An exposed glutamate stands out at this site on the target, a DUF3237 domain-containing protein. It sits on a short helix among methionine, leucine and alanine side chains, with strands and loops nearby. All structures and binding effects here come from computation rather than measurement.

Target sequence: MSYEKIFEYDLEITSVIEYGASMEAVLAGRQSVPLHGAQFDVALAGSIKGRMTGTIRGIDYMRVRADGRRELDLRATIETEDGSRIAFSADGVGTPRDGEPIVDLAVKIDLTTAAAGYAWINARPAWGAGYANLATGKIHIDAYLH

Starting minibinder, 92 residues: NSEEQLRRVISIMEDISREKGISYEKIERRFESIMASESSEEFQAKSQELSDYLIEEAKKRNNTKGLGDLMSGLYFGILQLRNLRREERARQ

Computed backbone of the complex, before any changes:
Amino acid sequence: MSYEKIFEYDLEITSVIEYGASMEAVLAGRQSVPLHGAQFDVALAGSIKGRMTGTIRGIDYMRVRADGRRELDLRATIETEDGSRIAFSADGVGTPRDGEPIVDLAVKIDLTTAAAGYAWINARPAWGAGYANLATGKIHIDAYLH
Amino acid sequence: NSEEQLRRVISIMEDISREKGISYEKIERRFESIMASESSEEFQAKSQELSDYLIEEAKKRNNTKGLGDLMSGLYFGILQLRNLRREERARQ
């Protein structure tokens, strides 16, 4: 048994929808996270390459818990260069690094498509590891098939 | 509005300068370079330059505690300011 890297993707944060709490204030430590948590809808766009190549665009419905934990919930569309669309979801956790605006990411990736050329994605779960640079809004993930 | 958002960004830059002992003028100059960017690629490159500068200066001073949070807040503050100004320009 072994795992196989199937693709990598790079995303940029393009905008944030806030629900009463300011993202800059929460991240800067100037506003405490409410006991019920804070919601941020983080729009993301970028590219994917590997066993599929194309664009990826979506929203991370990210929740910050009162203890500071960041729960990731990305829903996105992959549009491949050969004309297929793949439904993409990723959920997981981020672990901040000390003294740097880098968050290490570990995510479970679910992919769904009826496109015959990509049937291999429906057979096994996928996972990803990477990082987000919160000082530049860039995210990078390497994805693996189990 | 963009004026209120600018004040918030300034306040974070002031905190970084005060807490880390980094020149406010040098932070502000890099912030102005970011705001003057015309493309997403330039915006990202200038944001990286500010990030590298703050990390390097804080490391020189052995004073990196909490820097990631302040830098993350600064970036999202700047992103929001840029988006608000683009929206205001588009309405005119």
């Amino acid at each position: 048994m072994s795992y196989e890297k199937i693709f990598e993707y790079d995303l940029e944060i393009t905008s944030v929808i806030e629900y009463g709490a300011s993202m800059e204030a929460v991240l800067a430590g100037r506003q405490s996270v409410p006991l019920h948590g804070a919601q941020f809808d983080v729009a993301l766009a970028g590219s994917i390459k590997g066993r599929m190549t194309g664009t990826i665009r979506g929203i991370d419905y990210m929740r910050v818990r009162a203890d500071g934990r960041r729960e990731l919930d990305l829903r996105a569309t992959i549009e491949t260069e050969d004309g297929s669309r793949i439904a993409f979801s990723a959920d997981g956790v981020g672990t901040p690094r000390d003294g740097e605006p880098i968050v290490d990411l570990a995510v479970k990736i679910d992919l769904t498509t009826a496109a015959a050329g990509y049937a291999w994605i429906n057979a096994r779960p996928a996972w990803g590891a990477g990082y987000a640079n919160l000082a530049t809004g860039k995210i990078h993930i390497d994805a693996y098939l189990h | 509005n963009s004026e209120e958002q600018l004040r918030r960004v300034i306040s974070i830059m002031e905190d970084i300068s005060r807490e880390k002992g980094i020149s406010y003028e040098k932070i502000e100059r890099r912030f102005e370079s970011i705001m003057a960017s015309e493309s997403s690629e330039e915006f990202q490159a200038k944001s990286q330059e500010l990030s590298d500068y703050l990390i390097e200066e804080a490391k020189k001073r052995n004073n990196t505690k909490g820097l990631g949070d302040l830098m993350s807040g600064l970036y999202f503050g700047i992103l929001q300011l840029r988006n608000l100004r683009r929206e205001e320009r588009a309405r005119q």

That glutamate is target E24. The binder's helix 1 meets E24 and R30, helix 3 lies against target T136, and helix 4 spans the target's short helix, its L134–G137 stretch and its I13–T14 strand.

## Variant 1: S11W+S40Y

Applied to the starting binder, S11W+S40Y is predicted to hurt binding. In helix 1, S11 hydrogen-bonds to target R30, whereas tryptophan only rests against it. In helix 3, Y40 makes fuller contact with target E12 than serine does. The lost hydrogen bonds may outweigh the added packing, though neither replacement is tested alone. The start remains the current lead.

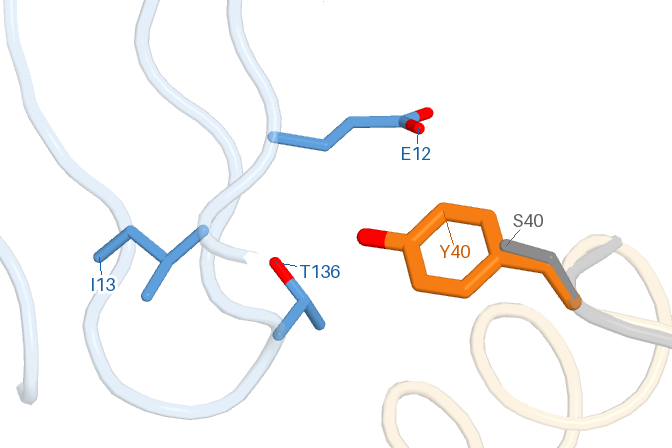
S40Y, with the old side chain in gray, the new one in orange, and target E12, I13 and T136 in blue. The close-ups each come from a single predicted structure, whose polar contacts are dashed; the text follows the consensus of the predictions, so the two can differ.

## Variant 2: Q80K

Q80K makes predicted binding much stronger. The helix 4 glutamine only grazes target V16, while lysine lies against target E18 and forms a salt bridge with it. A long, positive side chain appears to suit this acidic edge of the site. This becomes the current lead.

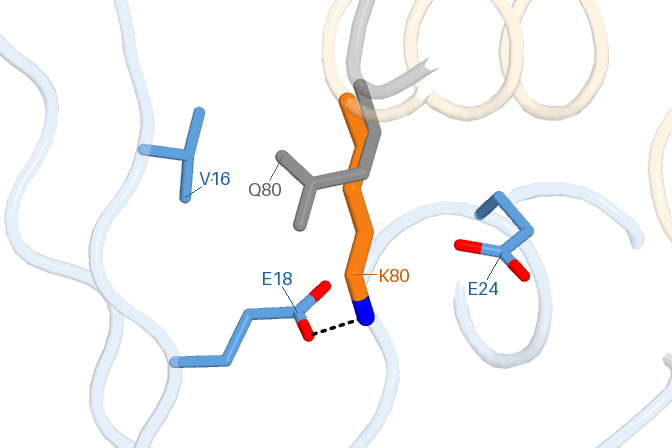
Q80K beside target V16, E18 and E24.

## Variant 3: S11Q+D69W

If S11Q+D69W goes ahead, the current lead is expected to remain by far the better binder. Q11 loses the hydrogen bonds to target R30. Early in helix 4, D69 touches target A28, while tryptophan reaches L27, R70 and P96 instead. Lost polar bonds, excess bulk or both could be responsible, and the pair is dropped.

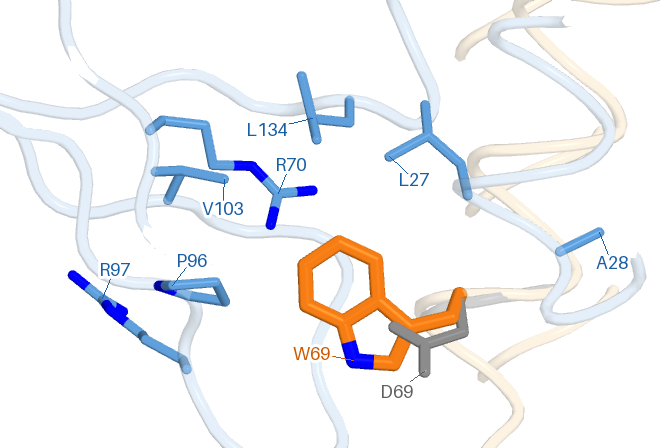
D69W among target L27, A28, R70 and P96.

## Variant 4: G73N+K80H

G73N+K80H is predicted to be very detrimental and is discarded. No reliable bound arrangement emerges, so only the old contacts offer clues. G73 in helix 4 sits close to target E24, L27 and A28, where asparagine may not fit. Histidine, shorter than lysine and mostly neutral, is also a doubtful partner for target E18.

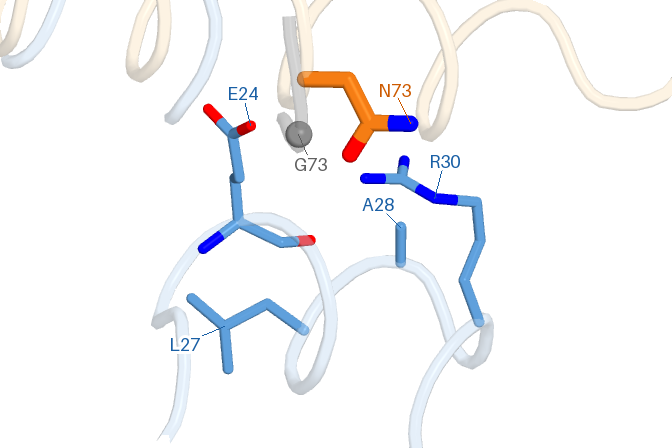
G73N facing target E24, L27, A28 and R30.

## Variant 5: Y75R

Y75R makes modelled binding much weaker, so tyrosine stays. This helix 4 residue lies along target L134, A135, T136 and G137 and hydrogen-bonds to the T136 backbone. With arginine, the binder cannot be placed with confidence. A flexible, charged chain probably cannot replace a ring that supplies both flat packing and a well-positioned hydroxyl.

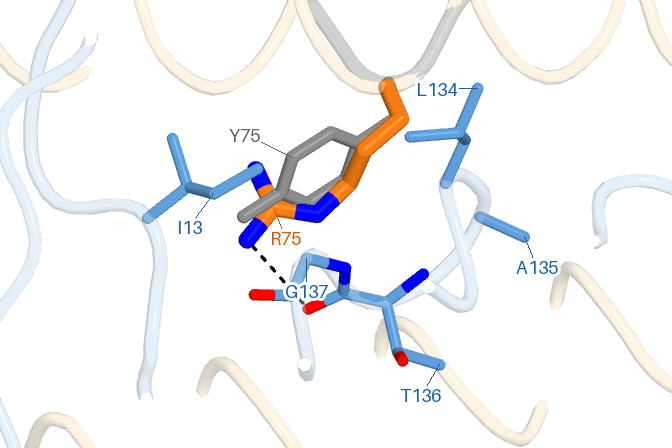
Y75R alongside target I13 and L134 through G137.

## Variant 6: S47A+F76I

With S47A+F76I, the current lead is predicted to be outperformed, and both replacements carry forward. In helix 3, A47 keeps serine's contact with target T136. In helix 4, F76 touches target I13, V16, M23, E24, L27 and L134, while isoleucine retains only M23 and E24.

Meanwhile, binder L79 gains packing against target I13, and binder K80 adds a salt bridge to target E24. The smaller side chain may let its neighbors settle closer, though alanine's preference for helices could also contribute.

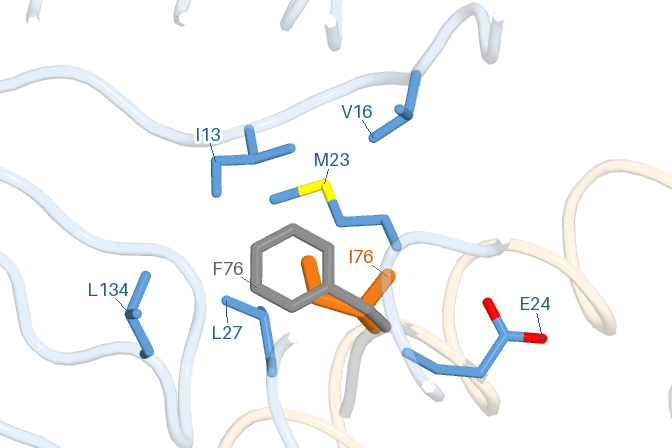
F76I with target I13, V16, M23, E24, L27 and L134.

## Variant 7: N83E

In this binder, N83E is predicted to be highly damaging and is left out. N83, late in helix 4, hydrogen-bonds to the backbone of target T14, whereas glutamate finds no lasting partner. Losing the amide, which can donate a hydrogen bond, is the likely cause. New packing between binder I55 and target P101 does not compensate.

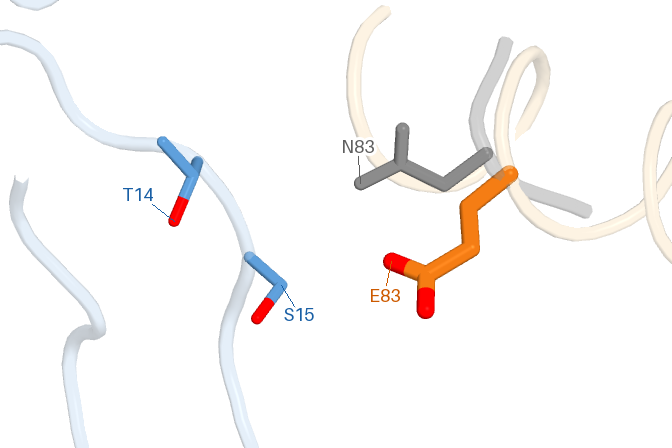
N83E near target T14 and S15.

## Variant 8: L67F+L70K

L67F+L70K weakens computed binding. These helix 4 leucines only brush target G99 and A28, respectively. F67 holds no stable contact, while K70 meets A28 and hydrogen-bonds to its backbone. Binder I12 also reaches A28, and binder D69 leaves it for a salt bridge with target R70, but binder S11 loses a hydrogen bond to target R30. These mixed changes offer no clear explanation, and both leucines stay.

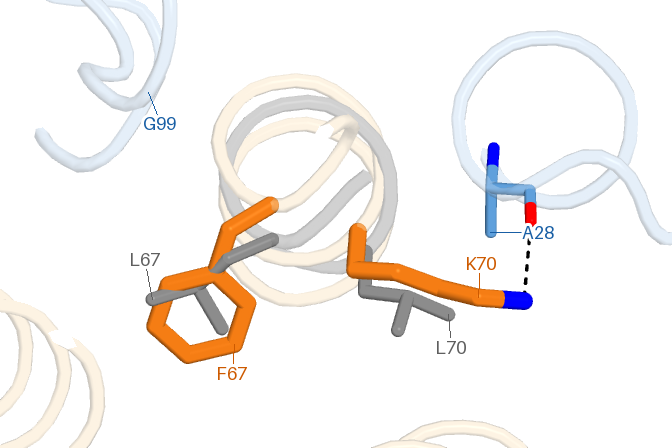
L67F+L70K with target A28 and G99.

## Variant 9: N83T

Against N83T, the current lead is expected to remain the better binder. Threonine also loses the bond to the target T14 backbone, although binder Q44 gains contact with target E12. Since a neutral replacement costs something too, asparagine's reach and geometry probably matter, with glutamate's charge perhaps explaining its larger penalty.

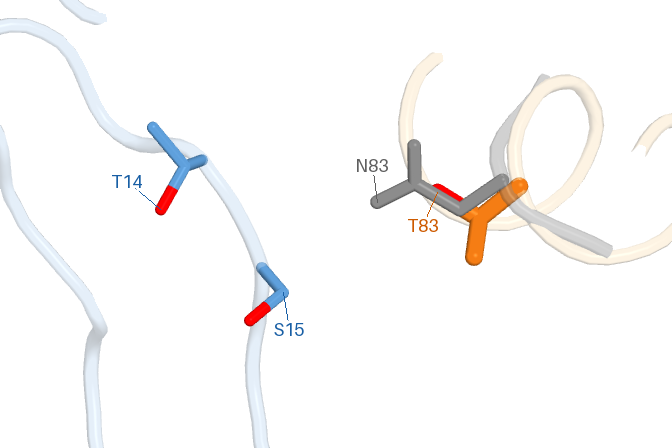
N83T next to target T14 and S15.

## Variant 10: L79S

L79S is predicted to harm binding severely and is rejected. The helix 4 leucine covers target I13 and T14, while serine engages neither, and binder K80 stops packing against target E18. Binder D15, Q44 and Q48 gain contacts, but these apparently cannot replace nonpolar cover over the strand.

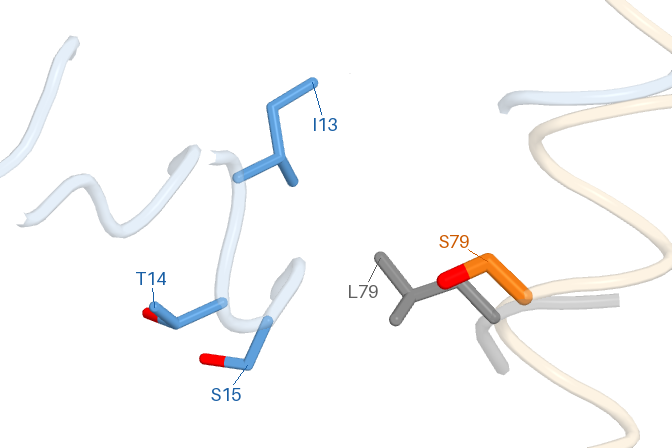
L79S over target I13, T14 and S15.

## Variant 11: D69R

D69R leaves predicted binding about the same, so the current lead stands. Arginine touches target A28 just as aspartate does, and the backbones of binder G66 and G68 gain hydrogen bonds to target D98 without a net benefit. Tolerance of this reversal suggests that charge at position 69 matters little.

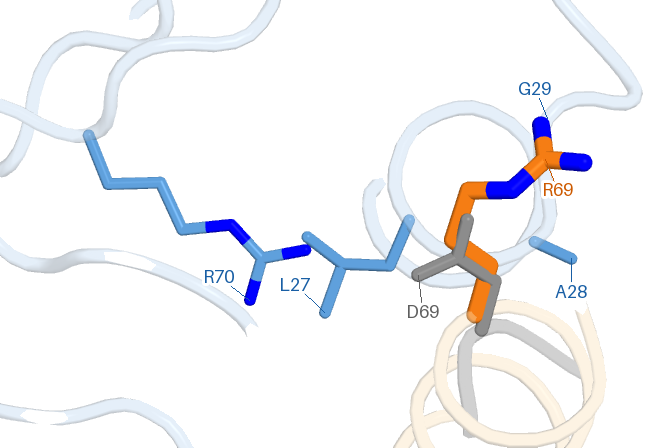
D69R beside target L27, A28, G29 and R70.

## Variant 12: M71F+L79F

If M71F+L79F is made, the current lead is predicted to stay far ahead. In helix 4, M71 contacts target P101 and A135, and phenylalanine trades A135 for L134. F79 extends leucine's coverage to target S15. Despite gains at target P101 and R70, binder N83 loses its bond to T14 and binder K80 its packing against E18. One or both rings may push the helix out of position.

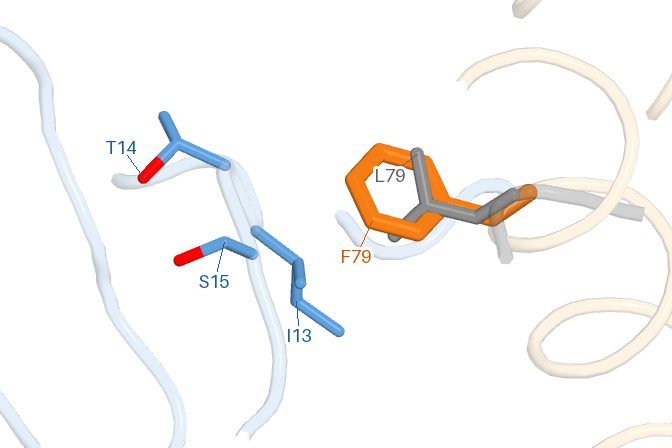
L79F against target I13, T14 and S15.

## Variant 13: Q44Y

Q44Y is predicted to be detrimental and is not kept. The helix 3 glutamine rests against target K138, while tyrosine instead meets target E12 and hydrogen-bonds to the I13 backbone. That looks like a fair exchange, so the contacts do not explain the decline.

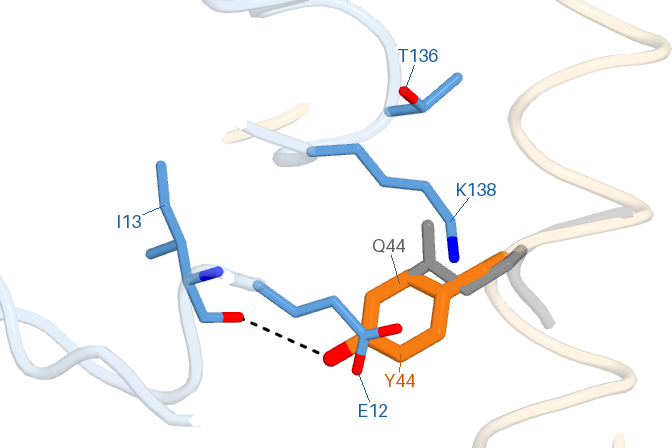
Q44Y among target E12, I13, T136 and K138.

## Variant 14: G77Y

G77Y makes computed binding far weaker, so glycine stays. G77 in helix 4 scarcely reaches target E24, whereas tyrosine presses against it and hydrogen-bonds to target S22. Some packing appears elsewhere, but helix 1 loses polar links from Q5 and R8 to target E24 and from S11 to target R30. The ring plausibly acts as a wedge.

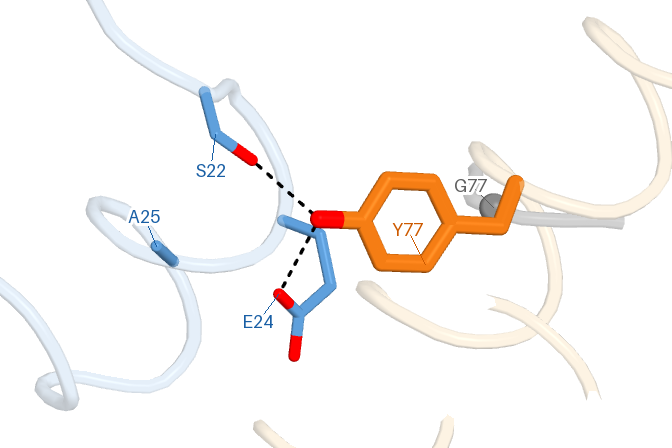
G77Y near target S22, E24 and A25.

## Variant 15: D69G

With D69G, the current lead is expected to be overtaken, and the replacement carries forward. Aspartate's packing against target A28 gives way to a hydrogen bond between the two backbones. Binder G66, L67 and G68 also bond to target D98 through their backbones. Because D69R gains similar D98 bonds without benefit, the closer main-chain approach that glycine allows seems the likelier explanation.

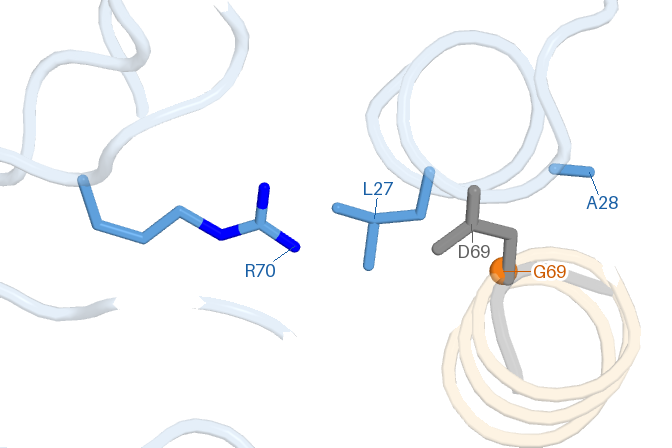
D69G with target L27, A28 and R70.

## Variant 16: K80L

Applied here, K80L is predicted to impair binding, so lysine stays. K80 forms salt bridges with target E18 and E24, and leucine exchanges both for packing against target V16. This supports the idea that positive charge is worth more here than nonpolar contact.

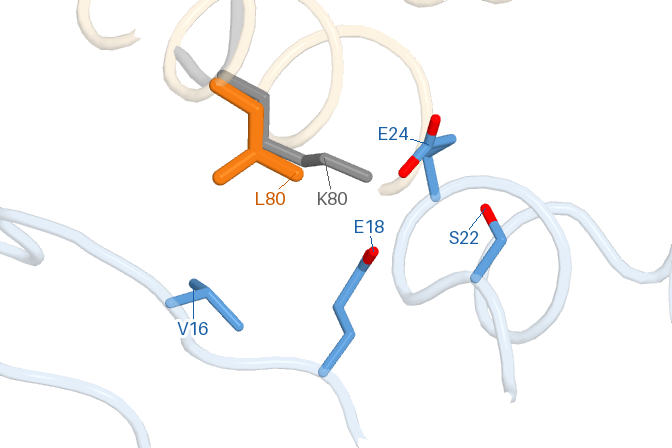
K80L amid target V16, E18, S22 and E24.

## Variant 17: D52N

D52N makes essentially no difference to modelled binding and is not adopted. Neither side chain at this helix 3 position holds a contact with the target, which probably explains why removing the charge matters so little.

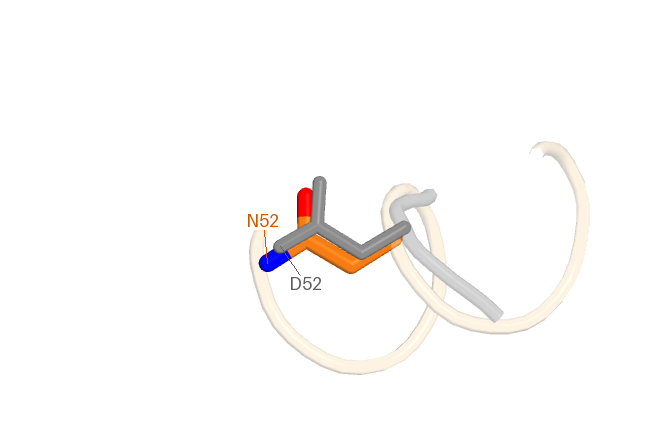
D52N, with no target residue close enough to draw.

## Variant 18: R8V

If R8V goes ahead, the current lead is predicted to be roughly matched, so it stays unchanged. R8 in helix 1 forms a salt bridge with target E24 in the starting design, but by now only skims S22 and E24. Valine packs against E24, and binder I12 gains contact with target R30. There seems little left to lose at this position.

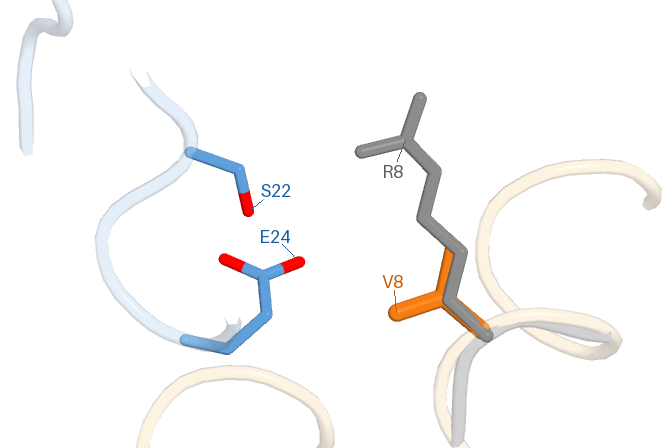
R8V beside target S22 and E24.

## Variant 19: M71I

M71I is predicted to benefit binding and is kept. In the current lead, methionine contacts only target P101, while isoleucine reaches both P101 and A135. Binder Q48 gains a hydrogen bond to target N133, and binder I55 meets target E100. A compact, branched side chain may seat better against these loops.

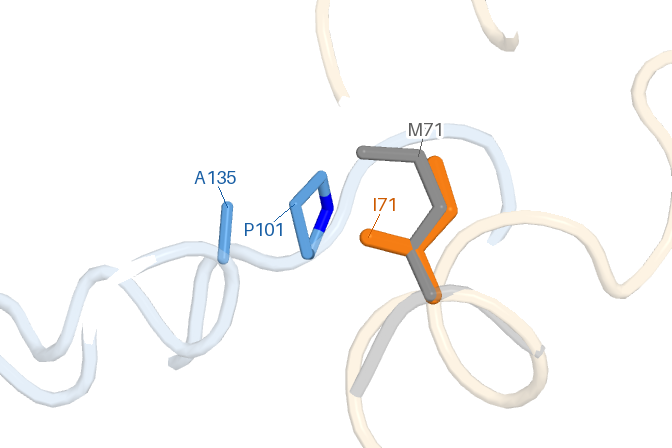
M71I against target P101 and A135.

## What the predictions favor

The best design overall carries S47A+D69G+M71I+F76I+Q80K. It is predicted to bind far better than the start, with a confidently modelled interface.

Final sequence: NSEEQLRRVISIMEDISREKGISYEKIERRFESIMASESSEEFQAKAQELSDYLIEEAKKRNNTKGLGGLISGLYIGILKLRNLRREERARQ

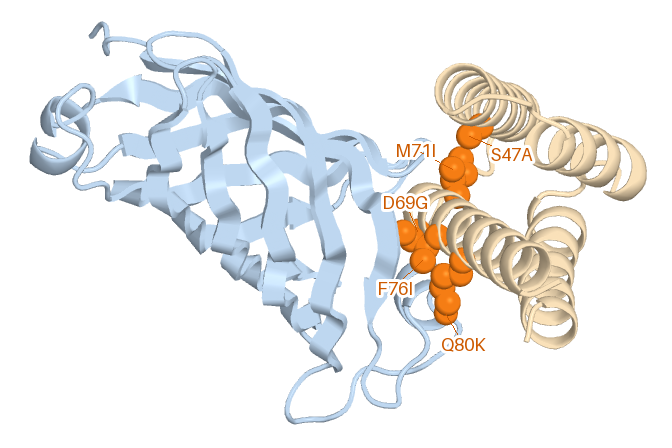
The final complex, with the target in pale blue, the binder in pale orange and side chains differing from the start as orange spheres.

The predictions favor an interface carried by binder helix 4. Its anchors are Y75 along target L134–G137, L79 on target I13, N83 bonded to the target T14 backbone, and a positive K80 between target E18 and E24. Compact hydrophobic residues suit binder position 71 and apparently 76, although F76I is only tested with S47A. Glycine is favored at 69, and worth keeping at 77 and probably 73, where the target's short helix comes close.

Helix 1 appears to help through polar contacts with target E24 and R30, while binder positions 8 and 52 tolerate the replacements tried. The predictions disfavor stripping an anchor of its charge, hydrogen bond or nonpolar surface, and adding aromatic bulk that gains local contacts while disturbing established ones.